The target was a PIN domain-containing protein from Pseudomonadota.

Target sequence: MIPAPQKIVLDTNVCLDLFVFRDPRWAALLAALESGAVQAITREDCRMEYLVVLHYPHLPLDEASRAVSAARFDALITLVAPPVSGIRLPVCTDKDDQKFLELARDASADILITKDKALLKLARKTAKAGLFKIMVPEAWLPAG

Starting binder sequence: QELSEEEKRYIRLLKRYLKKRTLEDLQYILEFTIEFFEENGGKSEESKKFFEEFIELVKEVLEEVKKEEEEEEEQ

Computed backbone of the complex, before any changes:
């Protein structure tokens, strides 16, 4: 029996690592996205944050590679608009990151992958509430 | 060449993302950016300026994160 793919949320920094910096440490995660072994999801406001940051002129990109990085995000991460859940979330001290918790809750994600210490501090609370796990990319393991 | 107000805003916003990273992440990003610049040559003076600004920002944040980790270890 083949179980449904693990549903994951990636924060903006993880997306930059995968699609801009192409950090080889996350090659297994990228391969899982490409094969469909995991299902990455986003919400419009989270997607827009990535695209806005991607267009900052300081990033090591040119016009062609920026277009590829944007296309890779849209090809590998599914845009969703889930209904808002009434389940209470812990509050992130970084207000700009609350949307990732909301997305993970509302879309019933299994895992939020992040490097942000403010989000990682909430990992015990979200797990205890039966919502989702929060972990660094180093801790993510492919299923099976 | 002095930074415009818009450039200062971009640097401030990018710094927020960089400060969330580990020393290992920041070192990788620094090396990647330097390699990108060397391979692409800074096609224009404007793009060269932006890449040099990003390299300096990553170095600045790298030093800040090192200092924070040293302070945590001393406690």
């Amino acid at each position: 029996m083949i179980p449904a793919p693990q549903k994951i949320v990636l924060d903006t920094n993880v997306c930059l690592d995968l699609f801009v910096f192409r950090d080889p440490r996350w090659a297994a995660l990228l391969a899982a996205l490409e094969s469909g072994a995991v299902q990455a999801i986003t919400r419009e406001d989270c997607r827009m944050e990535y695209l806005v940051v991607l267009h900052y002129p300081h990033l090591p990109l040119d016009e062609a590679s920026r277009a590829v990085s944007a296309a890779r995000f849209d090809a590998l991460i599914t845009l969703v608009a889930p209904p808002v859940s009434g389940i209470r979330l812990p509050v992130c001290t970084d207000k700009d990151d609350q949307k990732f918790l909301e997305l993970a809750r509302d879309a019933s994600a299994d895992i939020l992958i992040t490097k942000d210490k403010a989000l990682l501090k909430l990992a015990r609370k979200t797990a205890k509430a039966g919502l989702f796990k929060i972990m660094v990319p180093e801790a993510w393991l492919p299923a099976g | 060449q002095e930074l415009s107000e818009e450039e200062k805003r971009y640097i401030r916003l990018l710094k927020r993302y960089l400060k969330k990273r580990t020393l290992e992440d920041l070192q990788y990003i620094l090396e990647f950016t330097i390699e990108f610049f060397e391979e692409n040559g800074g096609k224009s003076e404007e793009s060269k300026k932006f890449f040099e600004e990003f390299i300096e920002l990553v170095k600045e944040v790298l030093e800040e994160v090192k200092k924070e980790e040293e302070e945590e270890e001393e406690q």

Nothing was tested in the laboratory, so all structures and effects on binding are model predictions.

The first design, Y10Q/L13H/D25E, was predicted to boost binding. In the binder's first helix, Gln10 still lay against the target's Tyr56 and His58, while His13 added a hydrogen bond to Tyr56 that leucine could not make. In the second helix, Glu25 kept the salt bridge to target Lys115 and traded one with Arg25 for contact with Trp26. No single change could be credited, and this design became the reference.

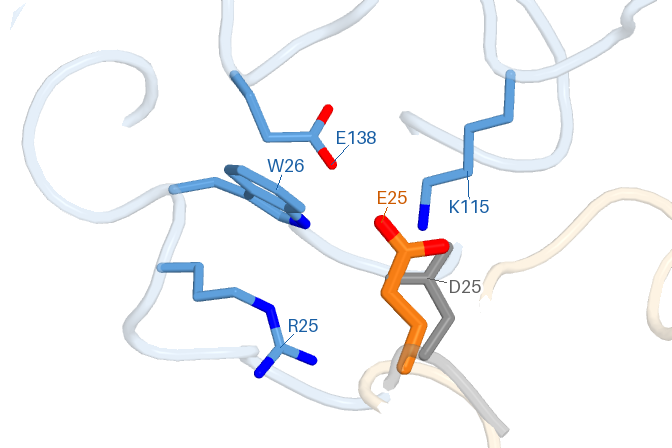
D25E near target Arg25, Trp26 and Lys115, with the old side chain gray, the new one orange and target residues blue. Here and below, any dashes link polar atoms that lie close in one sampled model; some don't hold up in repeat predictions, and the text doesn't count them.

With R21Q/E25D/F50R, the modelled interaction got weaker. The binder's loop residue Arg21 had hydrogen-bonded to target Asn13 and paired with Asp17, whereas glutamine only bonded to Lys115, a plausible cost. Asp25 recovered its original contacts, and Arg50, in the third helix, still touched the target's Pro57 and His58.

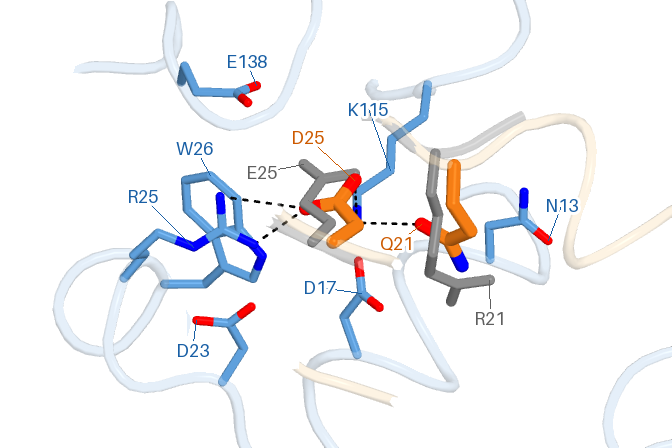
E25D and R21Q with target Asn13, Asp17, Arg25 and Lys115.

K20H/K43N was predicted to be tolerated, ranking about level with the reference, which was retained. Histidine lay against target Lys115 and Asp116 but gave up lysine's salt bridges to Asp94, Asp97 and Asp116. The contacts did not explain why this cost so little. Binder loop position 43 had no lasting contact in either form.

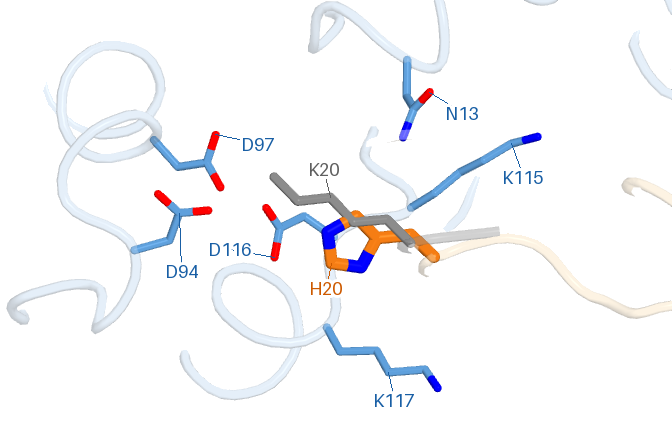
K20H with target Asp94, Asp97, Lys115 and Asp116.

Y28H/F50H came out far behind in the prediction. Tyr28, in the binder's second helix, had rested on target Phe21, Asp23 and Pro24 and hydrogen-bonded to the backbone of Phe21 and Arg22. The shorter histidine kept only the contacts with Asp23 and Pro24, and His50 merely grazed the target's loop from His58 to Leu61. Either loss could have mattered.

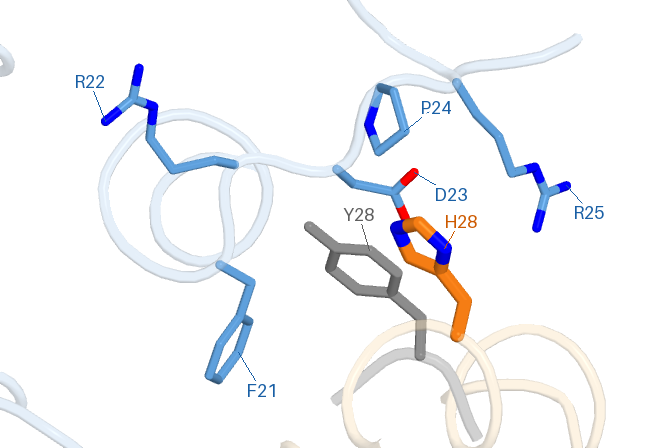
Y28H beside target Phe21, Arg22, Asp23 and Pro24.

H13F/T33F was predicted to diminish binding. Phe13 spread across target Leu16, Val53 and Tyr56 but could not hydrogen-bond to Tyr56, and Phe33 extended from Pro60 to His58 and Leu59. Binder Arg16 also lost its salt bridge to target Asp96. The added hydrophobic contact apparently did not offset the polar losses.

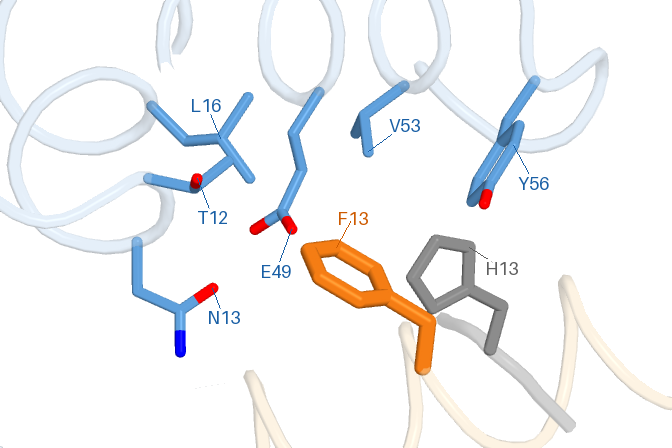
H13F with target Leu16, Val53 and Tyr56.

The modelled interaction became much weaker with F32Y/F36T. These phenylalanines of the second helix had together covered target Phe21, Arg22, Pro60 and Leu61. Tyr32 stayed on Phe21 and bonded to the Val20 backbone but left Arg22 and Pro60, while the small Thr36 made no stable contact. Uncovering this largely nonpolar patch was a likely cause.

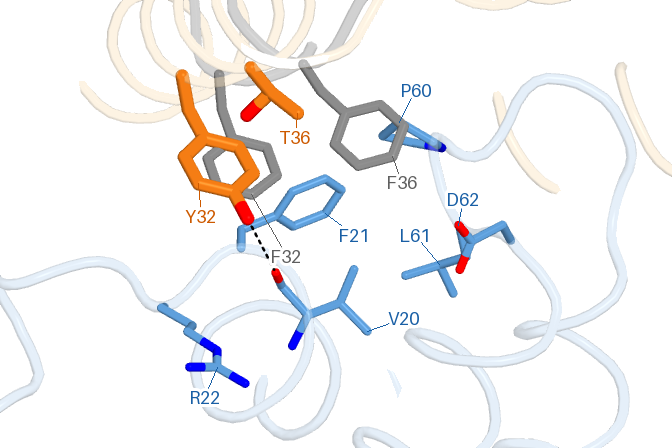
F32Y and F36T with target Val20, Phe21, Pro60 and Leu61.

R21H/Y28W was predicted to be severely damaging. His21 hydrogen-bonded to target Asp17 but lacked arginine's salt bridge and its hold on Asn13. Trp28 kept the backbone bond to target Phe21, yet no longer rested on that residue or bonded to Arg22. Both positions seemed to need a particular reach and placement of hydrogen-bonding groups.

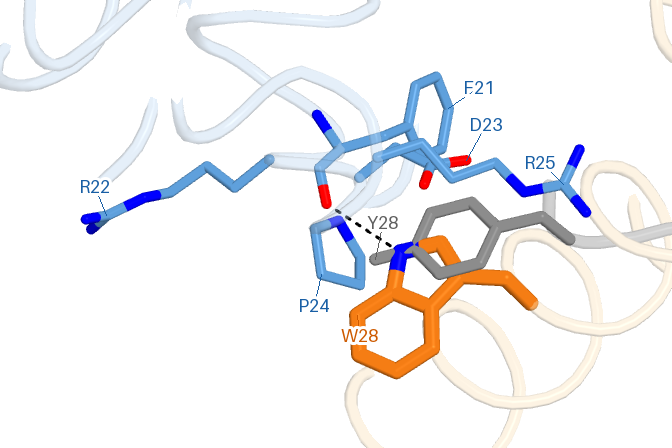
Y28W beside target Phe21, Arg22, Asp23 and Pro24.

Y28E/F36Y fell far behind the reference in the prediction. Glu28 formed a salt bridge with target Arg25, but abandoned tyrosine's contacts and brought negative charge close to Asp23. Tyr36 touched target Arg22 instead of Pro60 and Leu61, suggesting that an aromatic ring alone did not secure the original fit.

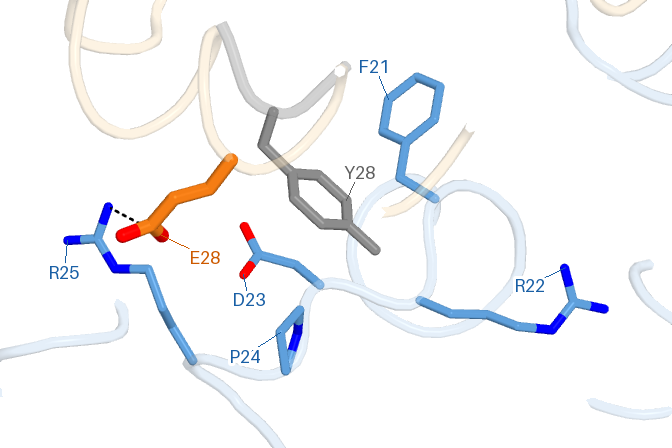
Y28E with target Phe21, Asp23 and Arg25.

For E24W/F50R, the model predicted greatly diminished binding. Trp24 lay against target Arg25, which glutamate had only brushed in the reference. Arg50 replaced ring contacts on Pro57 and His58 with hydrogen bonds to the backbone of target Tyr56, Leu59 and Leu61, near the like-charged Arg66. Binder Tyr28 also lost its bond to the Phe21 backbone, so the damage may have spread beyond the changed sites.

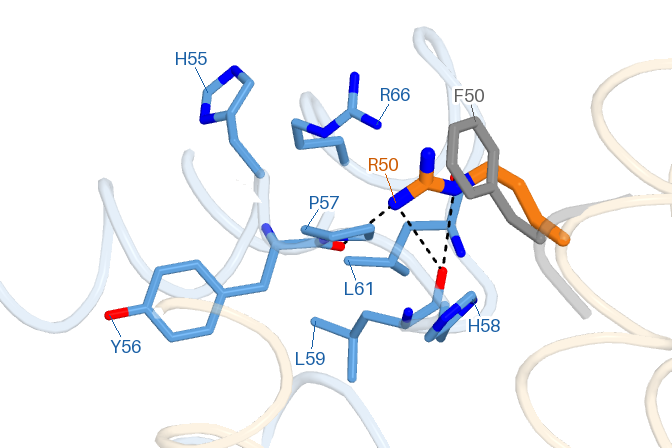
F50R with target Tyr56, Leu59, Leu61 and Arg66, the old binder superimposed on the new pose.

F50L/E53N, both in the third helix, weakened the modelled interaction. Leu50 lay on target Pro60, Leu61 and Asp62 instead of Pro57 and His58, and Asn53 touched His58 without glutamate's hydrogen bond. Binder Leu14 also lost Tyr56 and His58, which suggested a poorer seat on this loop.

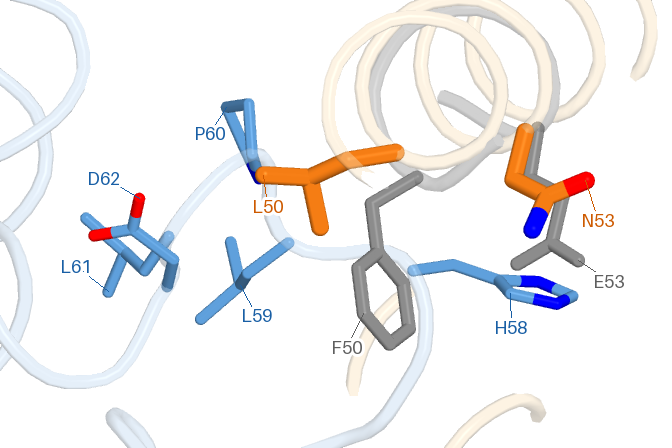
F50L and E53N with target His58, Pro60, Leu61 and Asp62, the old binder superimposed on the new pose.

H13K/F32I/F50N came out behind in the prediction. Lys13 touched target Tyr56 without hydrogen-bonding to it, Ile32 met Pro24 in place of Phe21, Arg22 and Pro60, and Asn50 bonded to the Leu61 backbone. Each change removed a ring and some of its contacts, but their effects could not be separated.

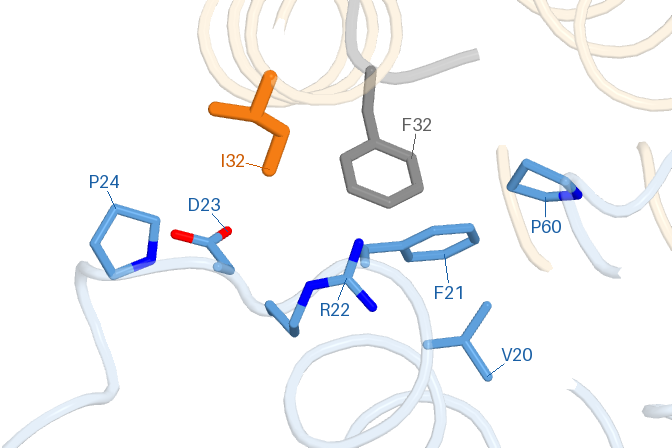
F32I with target Phe21, Arg22, Pro24 and Pro60.

E24Q/Y28E/F51Y was predicted to damage binding heavily. The binder shifted on the target, leaving Gln24 and Tyr51 without persistent contacts and Glu28 only skimming target Arg25. Since the old residues at 24 and 51 had contributed little contact, losing Tyr28 was the likeliest explanation, consistent with its earlier replacements.

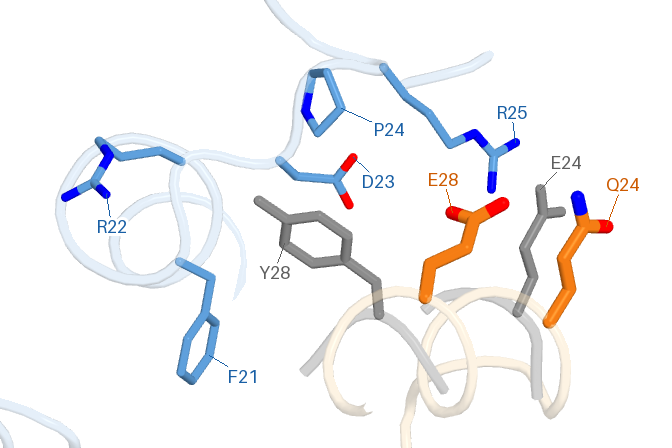
Y28E and E24Q with target Phe21, Arg22, Asp23 and Arg25.

With Y17L/E25D, the modelled interaction got stronger. Leu17, in the first helix, kept tyrosine's contacts with target Thr12, Asn13 and Val53, including the backbone hydrogen bond to Asn13, but released Glu49. Binder His13 now bonded to Glu49 and touched Val53, perhaps because the smaller leucine made room. Asp25 restored the salt bridge to target Arg25 and may also have contributed. Both changes were carried into the new reference.

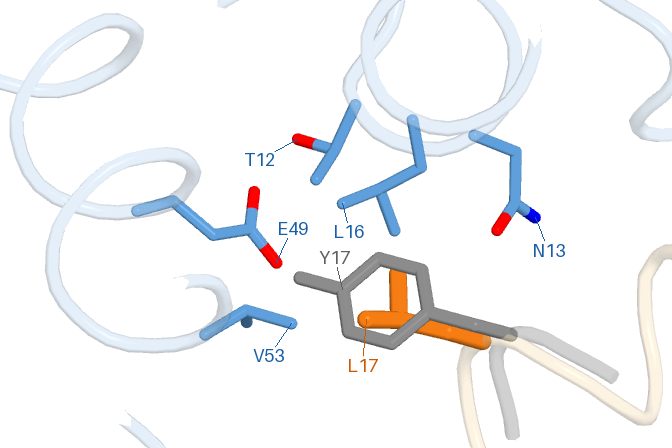
Y17L with target Thr12, Asn13, Glu49 and Val53.

Q10D/I11Q/F32W was predicted to diminish binding sharply. Asp10 lost contact with target His58, and the polar Gln11 scarcely met it where isoleucine had packed. Trp32 stayed on target Phe21 and reached Val20 and Leu61, but both it and binder Phe36 left Pro60. The grip on His58 and Pro60 appeared to have loosened together.

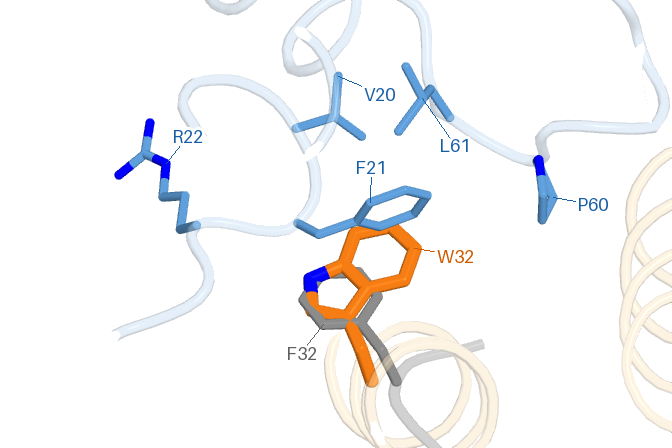
F32W with target Val20, Phe21, Pro60 and Leu61.

The prediction placed E24D/I29L behind the reference. In the current reference Glu24 formed a salt bridge with target Arg25, which the shorter aspartate did not maintain. Leu29 rested on target Phe21 as isoleucine had. Binder His13 also lost Glu49, a distant effect that the local contacts did not explain.

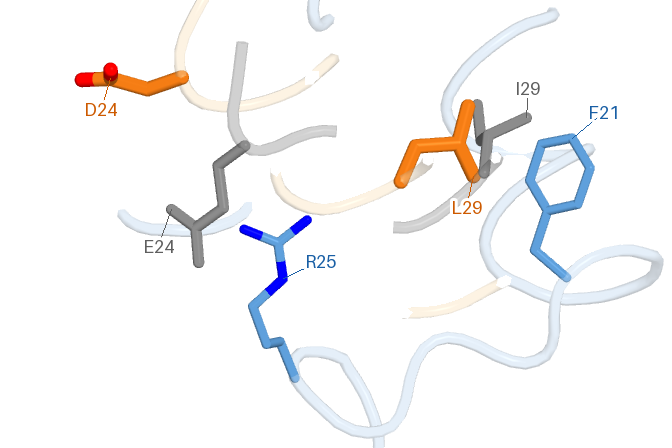
I29L and E24D with target Phe21 and Arg25.

T33S/K48E left predicted binding essentially unchanged, and the reference was kept. Ser33 still touched target Pro60, so threonine's methyl group seemed dispensable. Binder position 48, in the third helix, had no sustained contact with either charge.

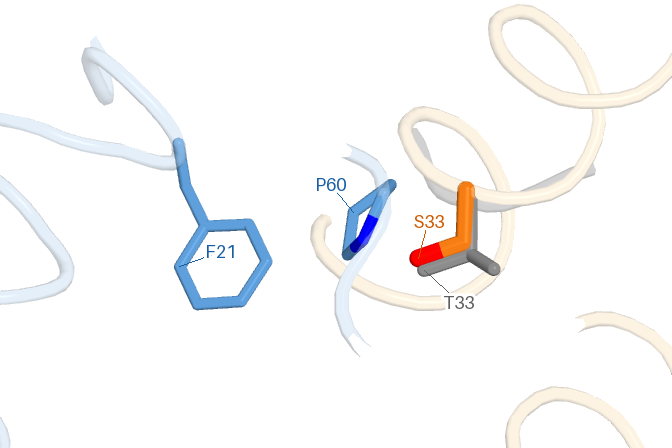
T33S with target Phe21 and Pro60.

The best design overall was the one produced by Y17L/E25D. It differed from the start by Y10Q/L13H/Y17L, ranked ahead of it, and had a confidently predicted interface.

Final binder sequence: QELSEEEKRQIRHLKRLLKKRTLEDLQYILEFTIEFFEENGGKSEESKKFFEEFIELVKEVLEEVKKEEEEEEEQ

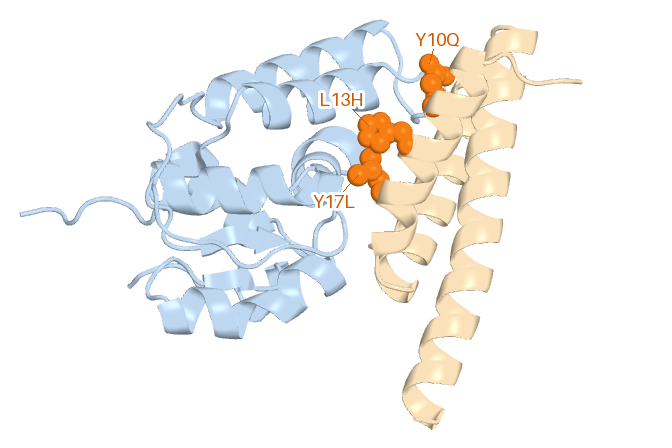
The final complex, with the target pale blue, the binder pale orange and side chains that differ from the start as orange spheres.

The predictions favored a binder that covered the target's Phe21 and its Pro57–Leu61 loop with aromatic side chains: tyrosine at binder position 28, which also bonded to the target backbone, and phenylalanine at 32, 36 and 50. Every design replacing one of these fell behind, although always alongside other changes. Nonpolar residues at 11, 14 and 54 completed the contact with target His58. In the first helix, the favored combination was glutamine at 10, histidine at 13 bonding to target Glu49 and Tyr56, and a compact leucine at 17.

Among charged positions, the predictions favored Arg21 facing target Asn13 and Asp17, Glu24 near Arg25, and an acidic residue at 25 beside Lys115. Binder positions 20, 43 and 48 accepted the changes tried, and 33 accepted serine. The predictions argued against bulkier rings at 28 and 32, an acid at 28, and trading established aromatic contacts for new polar bonds.